Substitutions in a minibinder directed at a RiboL-PSP-HEPN domain-containing protein

The target was a RiboL-PSP-HEPN domain-containing protein.

Target sequence: MKSIDSVQLFQKIDSVISDIKSFTLPQSATTYLAKFLVVYICGIYEEIIESTITEMVKNLNKNEVSNFVKKSLDKLFRNPNMDKIIELFSMFENQTWMAELKNLSQSSKTALNSIVENKNSLAHGQSLSMMTISDIENYYIQSKIVIEKIDDLLLQ

Starting binder: SDLKRLKRLFRFLFEDTRERLRRRSEGGDGDAEEIEKALKKMLKVAVKILDAEAAEEKRKKKKKKDDDDDDDD

Co-folded model of the target and the binder:
Amino acid sequence: MKSIDSVQLFQKIDSVISDIKSFTLPQSATTYLAKFLVVYICGIYEEIIESTITEMVKNLNKNEVSNFVKKSLDKLFRNPNMDKIIELFSMFENQTWMAELKNLSQSSKTALNSIVENKNSLAHGQSLSMMTISDIENYYIQSKIVIEKIDDLLLQ
Amino acid sequence: SDLKRLKRLFRFLFEDTRERLRRRSEGGDGDAEEIEKALKKMLKVAVKILDAEAAEEKRKKKKKKDDDDDDDD
């Protein structure tokens, strides 16, 4: 991973998971903590993707373009499941990047989609099958591969 | 105590996430507003659960201490 901001944002997730593992958790509270954690992870993924794109554009040294791109991403990019990431990246018209994103393992893509789906279920009051804290950690480890690939592609 | 640290963690996660969700709501994402509302309700429930656990631990410690004091016959 090449972005300093991305490293720091992943470290925030790692620190939260480390804190959670240091507790003896009441079972009744763990279901709520899982929901907070999944929303936290999803929000950080949004921020990593946006900051990495913004960093790439800043390297072109044209502030008006950088500001336009940042404002556009703030309005348009949300809920970073695989379909949304592919849709966003199709706009760069880079077939190599697209192939590398599509060739990511099915397990990493499924893990990312599961995190985003669990976050979105909260908006609709739906009680989907609960992810445990352990499930979320496993999905985080697998799904971060997608985010790390994005950073590598954009900052190569 | 773990229960106090856990309450602080819930509050931290809520506050940090709320800021991101409010930016999305200002951009017209209605789901972000609903998620914030849901998390606020869940925070209240989680805090109540943790306060009840803390009260139960205090009662168990007091009951165990009283039982030990009864051995002075």
């Amino acid at each position: 991973m090449k972005s300093i901001d991305s490293v720091q944002l992943f470290q925030k997730i790692d620190s939260v998971i480390s804190d959670i593992k240091s507790f003896t958790l009441p079972q009744s509270a763990t279901t709520y903590l899982a929901k907070f954690l999944v929303v936290y992870i999803c929000g950080i993924y949004e921020e990593i993707i946006e900051s990495t794109i913004t960093e790439m554009v800043k390297n072109l040294n044209k502030n008006e373009v950088s500001n336009f791109v940042k404002k556009s991403l703030d309005k348009l990019f949300r809920n970073p499941n695989m379909d949304k990431i592919i849709e966003l990246f199709s706009m760069f018209e880079n077939q190599t990047w697209m192939a590398e994103l599509k060739n990511l393992s099915q397990s990493s893509k499924t893990a990312l989609n599961s995190i985003v789906e669990n976050k979105n279920s909260l908006a609709h009051g739906q009680s989907l099958s609960m992810m445990t804290i352990s499930d979320i950690e496993n999905y985080y480890i697998q799904s971060k591969i997608v985010i790390e690939k994005i950073d590598d592609l954009l900052l190569q | 105590s773990d229960l106090k640290r856990l309450k602080r963690l819930f509050r931290f996660l809520f506050e940090d996430t709320r800021e991101r969700l409010r930016r999305r709501s200002e951009g017209g994402d209605g789901d972000a507003e609903e998620i914030e509302k849901a998390l606020k309700k869940m925070l209240k429930v989680a805090v109540k659960i943790l306060d009840a656990e803390a009260a139960e631990e205090k009662r168990k410690k007091k009951k165990k201490k009283d039982d030990d004091d009864d051995d002075d016959d």

All structures and effects on binding were computed from predicted complexes, and none was measured.

Round 1. In the prediction, R5K/R20A/G27W/V45A appeared to compromise binding severely, so the starting design remained the parent. In binder helix 1, Ala20 lost the arginine's salt bridge to target Glu47 and its packing against Gly43, Lys5 lost a hydrogen bond to target Ser22, and Trp27 leaned on target Lys75. In helix 2, Ala45 still met target Tyr32. Truncating Arg20 was a plausible cost, though it was not tested alone.

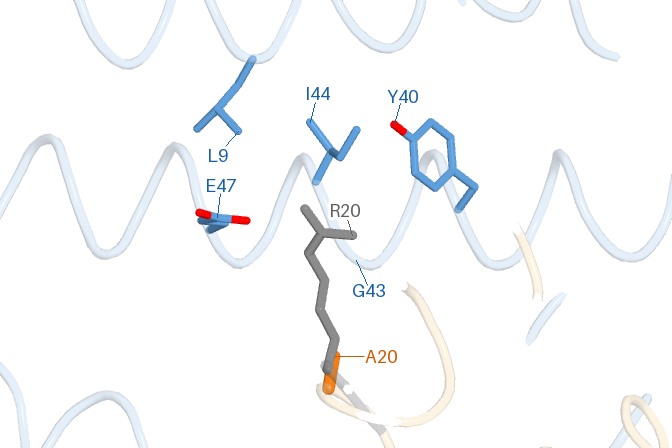
R20A near target Tyr40, Gly43 and Glu47, with the old side chain gray, the new one orange and target residues blue. Throughout, dashed lines are the polar contacts of just the one model drawn; the text goes by what most predictions agree on, which may be fewer bonds.

Round 2. For D2L/R5Y/L6Y/E34A, binding was expected to fall sharply. Binder Tyr6 took over the hydrogen bond that Asp2 had made to the target Thr24 backbone, but Tyr5 left target Ser22 and Phe23. Ala34 stayed against target Ala123. Binder Leu3 and Leu9 lost target Pro26 and Ile20, respectively, suggesting that the start of helix 1 sat less snugly.

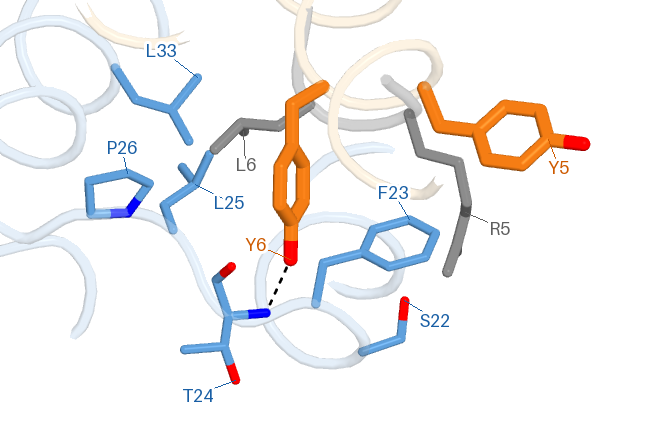
L6Y and R5Y beside target Ser22, Phe23, Thr24 and Leu25.

Round 3. Placed in the parent, L13S/L39W shifted predicted binding very unfavorably. Binder Leu13 had lain against target Val16, Phe36 and Tyr40, none of which the small, polar serine held. In helix 2, Trp39 kept target Phe36 but exchanged Val39 for Ala29, Tyr32 and Leu33, and the binder docked differently. Removing bulk from one helix while adding it to the other may have spoiled the fit.

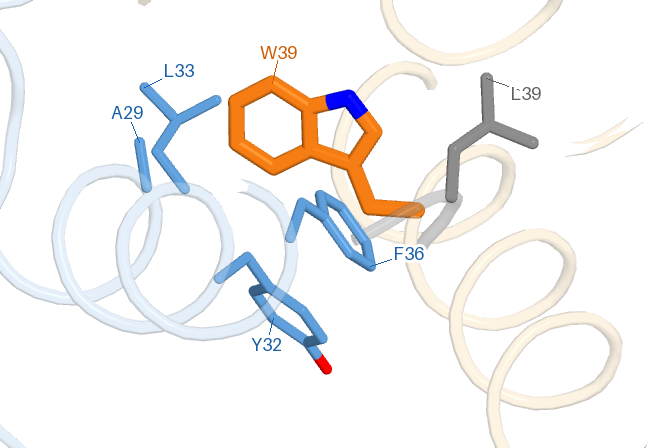
L39W with target Ala29, Tyr32, Leu33 and Phe36, the parent overlaid on the variant's pose.

Round 4. In a word, the prediction for R5K/R24K was better, and this variant became the parent. Binder Lys24 kept the salt bridge to target Glu50, gave up the one to Glu46, and moved its hydrogen bond from the backbone of target Asp74 to that of Phe77. Lys5 retained target Phe23 but not Ser22. The shorter cation may have suited position 24, although the contacts did not clearly explain the gain.

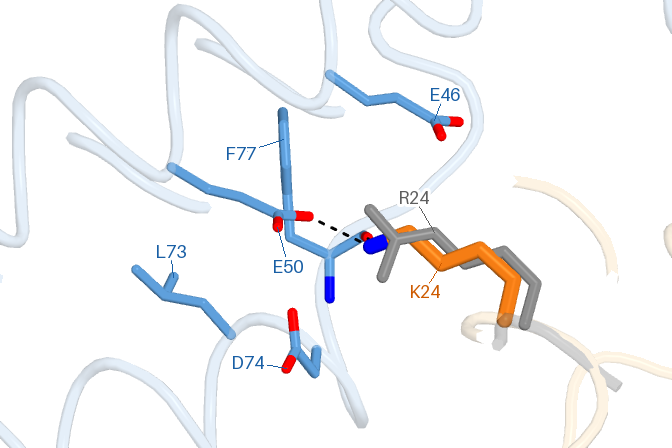
R24K among target Glu46, Glu50, Asp74 and Phe77.

Round 5. As modelled, L9M/L13Y appeared to compromise binding and was dropped. Binder Tyr13 preserved the leucine's contacts and added a hydrogen bond to target Asp19, while Met9 traded target Val16 and Ile20 for Asp19. Contacts with target Thr24, Pro26 and Ala29 also disappeared. New polar interactions apparently did not repay the lost hydrophobic packing.

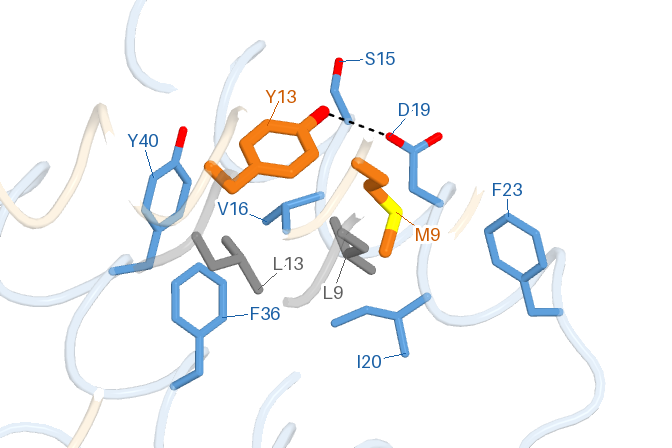
L13Y and L9M near target Val16, Asp19, Ile20 and Tyr40.

Round 6. For K5F/L13G/D16F/D31F, binding was expected to fall steeply. No reliable placement emerged, so new contacts could not be assigned. In the parent, Lys5, Asp16 and Asp31 had touched target Phe23, Tyr40 and Ala123, respectively. Glycine at binder position 13 removed a central hydrophobic side chain and could have loosened helix 1, but its share of the loss was unknown.

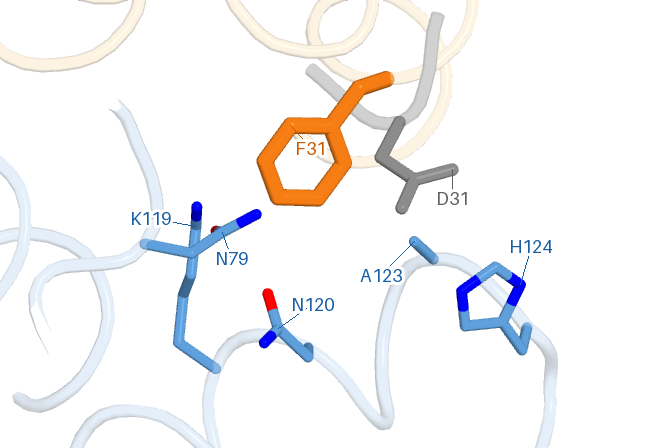
D31F near target Lys119, Ala123 and His124, the variant overlaid on the parent's pose.

Round 7. Introduced into the parent, K5I/F12Y/K24L/E34H moved predicted binding far in the unfavorable direction. The binder adopted another orientation, in which none of the new residues consistently reached the target. Their predecessors had engaged target Phe23, Tyr40, Glu50, Phe77 and Ala123. Leucine's inability to pair with target Glu50 was one possible cause.

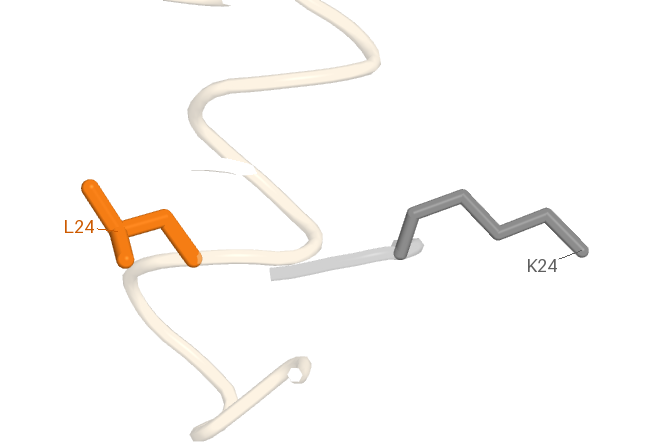
K24L, with the parent overlaid on the variant's pose and no target residue near enough to draw.

Round 8. The computed verdict on R20L/D31T/V45M/E53W was much worse. Binder Leu20 nestled against target Tyr40, Gly43 and Ile44 but could not form the Glu47 salt bridge, and Thr31 only grazed target Ala123. The larger Met45 and Trp53 found no partners beyond target Tyr32 and Pro26. Binder Asp2 and Leu3 also disengaged, so the penalty may have been spread across the interface.

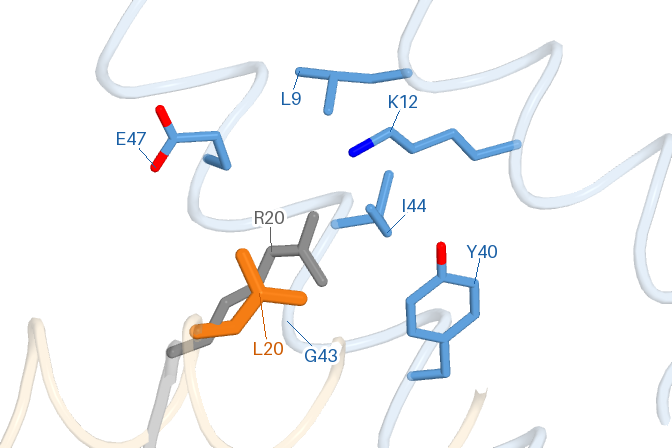
R20L beside target Tyr40, Gly43, Ile44 and Glu47.

Round 9. In the prediction, D16S/E53Q appeared neutral, and the parent was retained. Binder Ser16 and Gln53 still rested on target Tyr40 and Pro26, respectively, suggesting that neither contact needed a negative charge. Binder Arg20 lost its salt bridge to target Glu47, but escaped the like charge of target Lys12 and hydrogen-bonded to the Gly43 backbone. That bridge therefore seemed replaceable.

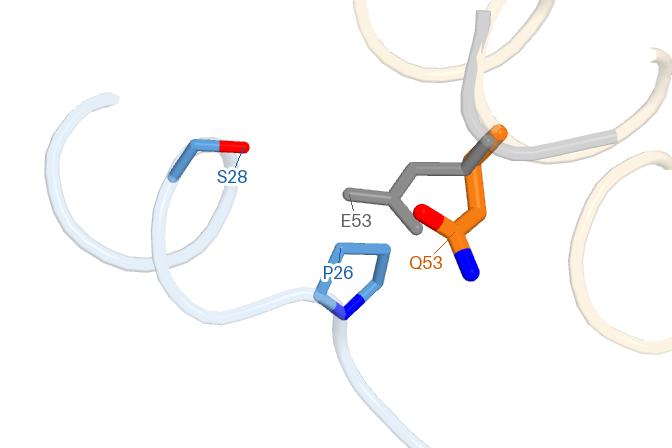
E53Q next to target Pro26 and Ser28.

Round 10. For F14L/D31L/E34D/M42F, a large fall in binding was expected. Binder Phe42 kept the methionine's contacts with target Tyr32, Lys35 and Phe36 and added Leu122, while Leu31 and Asp34 stayed on target Ala123. However, Leu14 scarcely reached target Phe36, and contacts with target Pro26 and Ala29 lapsed. Losing the ring at binder position 14 may have outweighed the added packing.

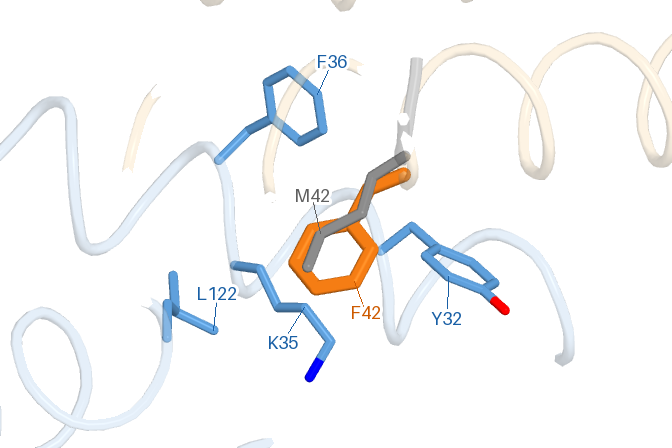
M42F among target Tyr32, Lys35, Phe36 and Leu122.

Round 11. Placed in the parent, L6K/D29E/E34I/A38V shifted predicted binding unfavorably. Binder Lys6 still lay along target Phe23 and Leu25 and bonded to the Thr24 backbone, but binder Asp2 and Leu3 came away. In the binder loop, Glu29 switched its salt bridge from target Arg78 to Lys119. Ile34 and Val38 gained no partners. A charge at the hydrophobic site around position 6 was one possible liability.

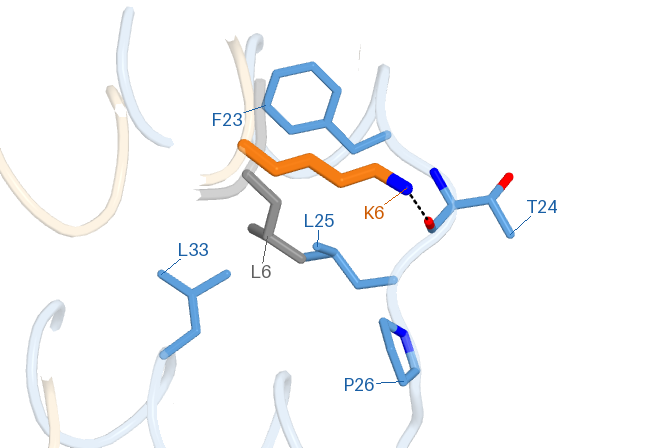
L6K beside target Phe23, Thr24 and Leu25.

Round 12. In a word, the prediction for T17N/E19V/G27Y/M42D was better, and all four substitutions were carried forward. Binder Asp42 formed a salt bridge with target Lys35 while remaining against Tyr32 and Phe36. Asn17 kept the threonine's contact with target Val39 and hydrogen-bonded to the backbone of Phe36 and Tyr40. Tyr27 covered target Asp74 and Lys75, where glycine had offered little, and Val19 made no lasting contact. Binder Leu21 and Leu43 newly met target Val39 and Phe36, respectively. The gain plausibly came from adding matched polar groups while preserving the hydrophobic core, though no substitution could be credited alone.

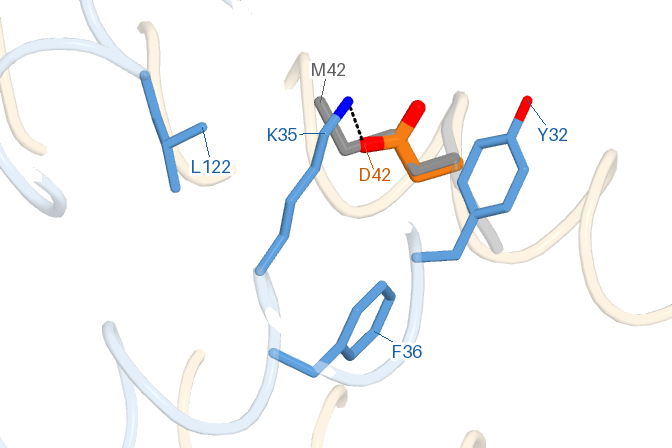
M42D among target Tyr32, Lys35, Phe36 and Leu122.

Round 13. As modelled, L43F/A46G appeared to compromise binding badly relative to the new parent. Binder Leu43 had touched target Phe36, and Ala46 had brushed target Tyr32. The variant could not be placed with confidence, so contacts offered no explanation. Crowding by the ring or weakening of helix 2 by glycine were both conceivable.

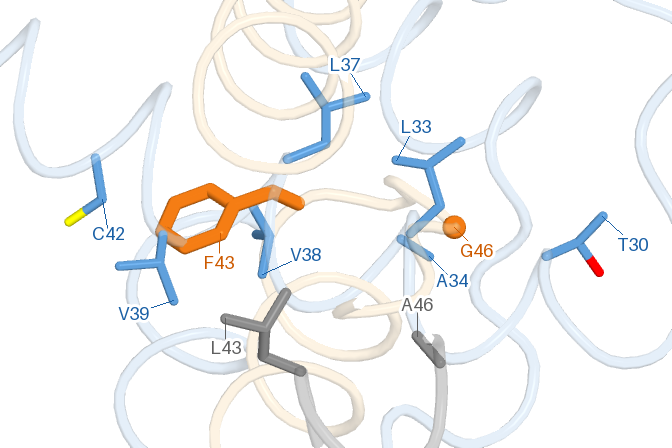
L43F and A46G with target Leu33, Leu37 and Val39, the variant overlaid on the parent's pose.

Round 14. For L6D/N17F/D31L/D42Y, binding was expected to drop greatly, and no dependable arrangement of the complex was found. The set removed the binder's Asn17 amide and the Asp42 charge that had paired with target Lys35. It also put a carboxylate where Leu6 had met target Phe23 and Leu25, and a leucine where Asp31 had met target Ala123. Any of these could have contributed.

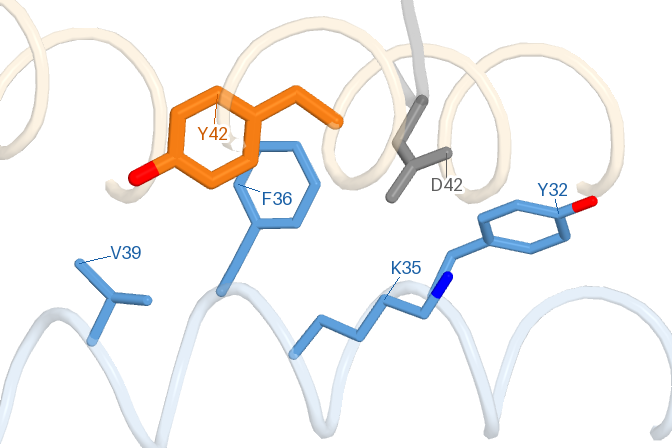
D42Y near target Tyr32, Lys35 and Phe36, the variant overlaid on the parent's pose.

Round 15. Added to the parent, A46V/K65G left predicted binding about where it was and was not kept. Binder Val46 reached target Ala29 and Tyr32 more fully than alanine had, while position 65 stayed off the interface. Binder Leu9, Leu43 and Leu50 lost target Ile20, Phe36 and Pro26, respectively, which may have cancelled the local gain.

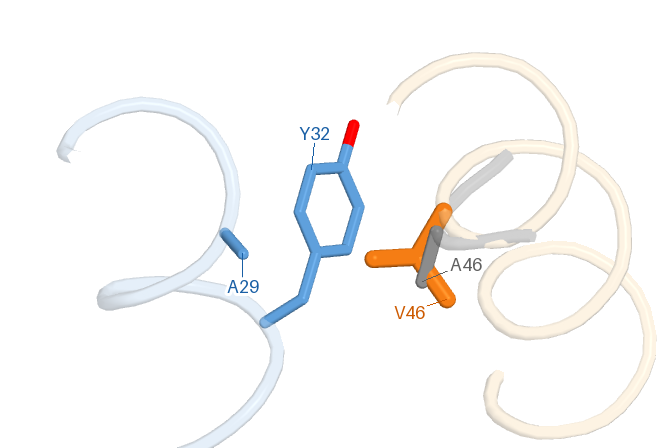
A46V facing target Ala29 and Tyr32.

Round 16. The computed verdict on L6M/F10M/L13Q/Y27W was worse. Binder Met6 extended to target Pro26 and Leu33, and Trp27 matched the tyrosine's contacts. However, Met10 lost target Ala29 and Gln13 lost target Tyr40, while binder Phe12 and Phe14 slipped off target Tyr40 and Phe36. Flexible or polar side chains seemed to support the hydrophobic face of helix 1 less well.

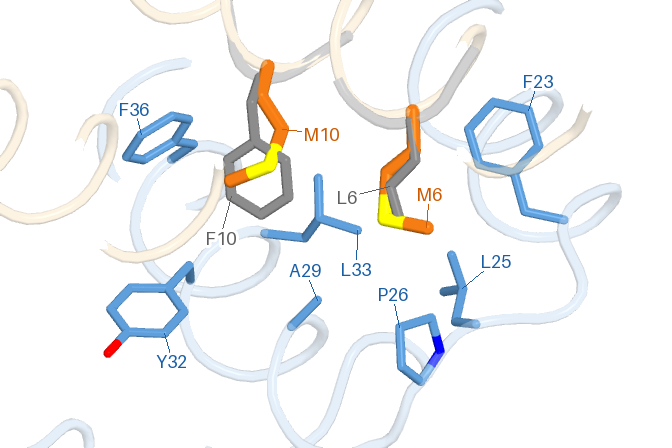
L6M and F10M near target Phe23, Leu25, Leu33 and Phe36.

Round 17. In the prediction, A46V/D70P appeared neutral, and the parent stood. Binder Val46 again met target Ala29 and Tyr32, and position 70 had no stable partner before or after. Binder Leu43 lost target Phe36, and Ile49 lost target Ser28 and Tyr32. As in round 15, valine seemed to redistribute packing along helix 2 without a net benefit.

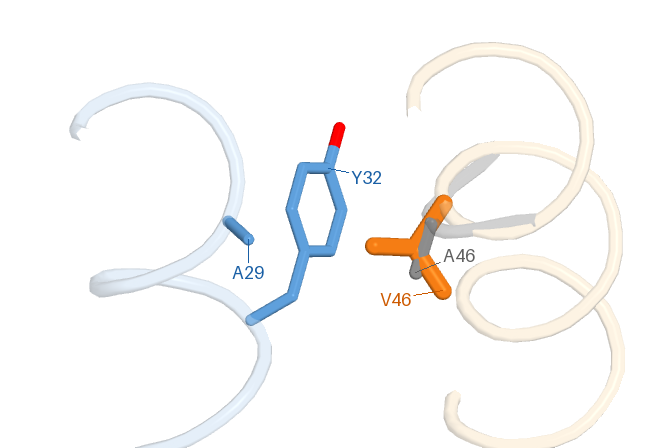
A46V beside target Ala29 and Tyr32.

Round 18. For L9F/R20S/K24F/Y27E, binding was expected to fall. Binder Phe9 added target Asp19, Phe23 and Leu33, and Phe24 lay against target Phe77 and Arg78. Positions 20 and 24, however, lost their salt bridges to target Glu47 and Glu50, and Glu27 hardly reached target Lys75. Binder Arg23 took over the pairing with Glu50, but this and the aromatic packing apparently did not compensate.

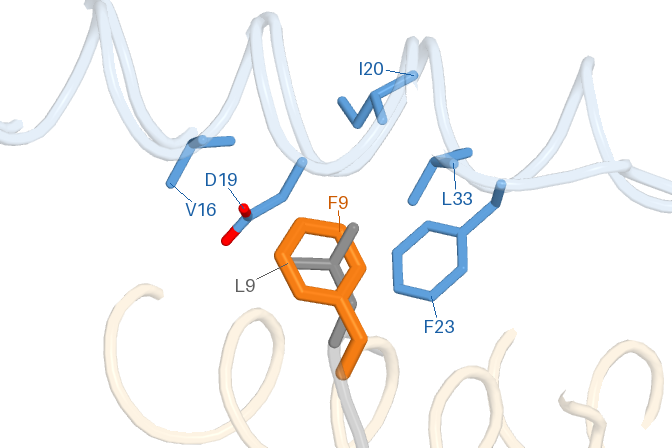
L9F among target Val16, Asp19, Ile20, Phe23 and Leu33.

The best design was that of round 12, carrying R5K/T17N/E19V/R24K/G27Y/M42D. It was predicted to bind better than the starting design, with a confidently modelled interface.

Final binder: SDLKKLKRLFRFLFEDNRVRLRRKSEYGDGDAEEIEKALKKDLKVAVKILDAEAAEEKRKKKKKKDDDDDDDD

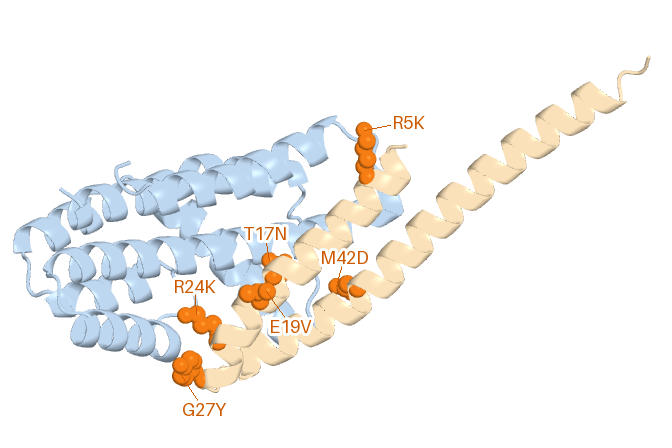
The final complex, with the target pale blue, the binder pale orange and side chains that differ from the start as orange spheres.

Because substitutions always came in groups, preferences at single positions remained inferences. The predictions favored a hydrophobic face of binder Leu6, Leu9, Phe10, Leu13 and Phe14 against the target surface running from Val16 and Phe23 to Phe36 and Tyr40. Binder Ile35, Leu39 and Leu43 supported it from helix 2, around target Phe36 and Val39.

Around this core, they favored cations at binder positions 20 and 24 for target Glu47 and Glu50, and aspartates at 29 and 42 for target Arg78 and Lys35. An amide at 17 suited the target backbone, as did an aromatic ring at 27 over target Asp74 and Lys75. Binder positions 16, 46 and 53 tolerated modest changes. The predictions disfavored sets that replaced binder Leu6, Leu13, Asp31 or Glu34, removed the charge at 20 or 24, introduced glycine within the interface, or put aromatic bulk at 39, 42 or 43.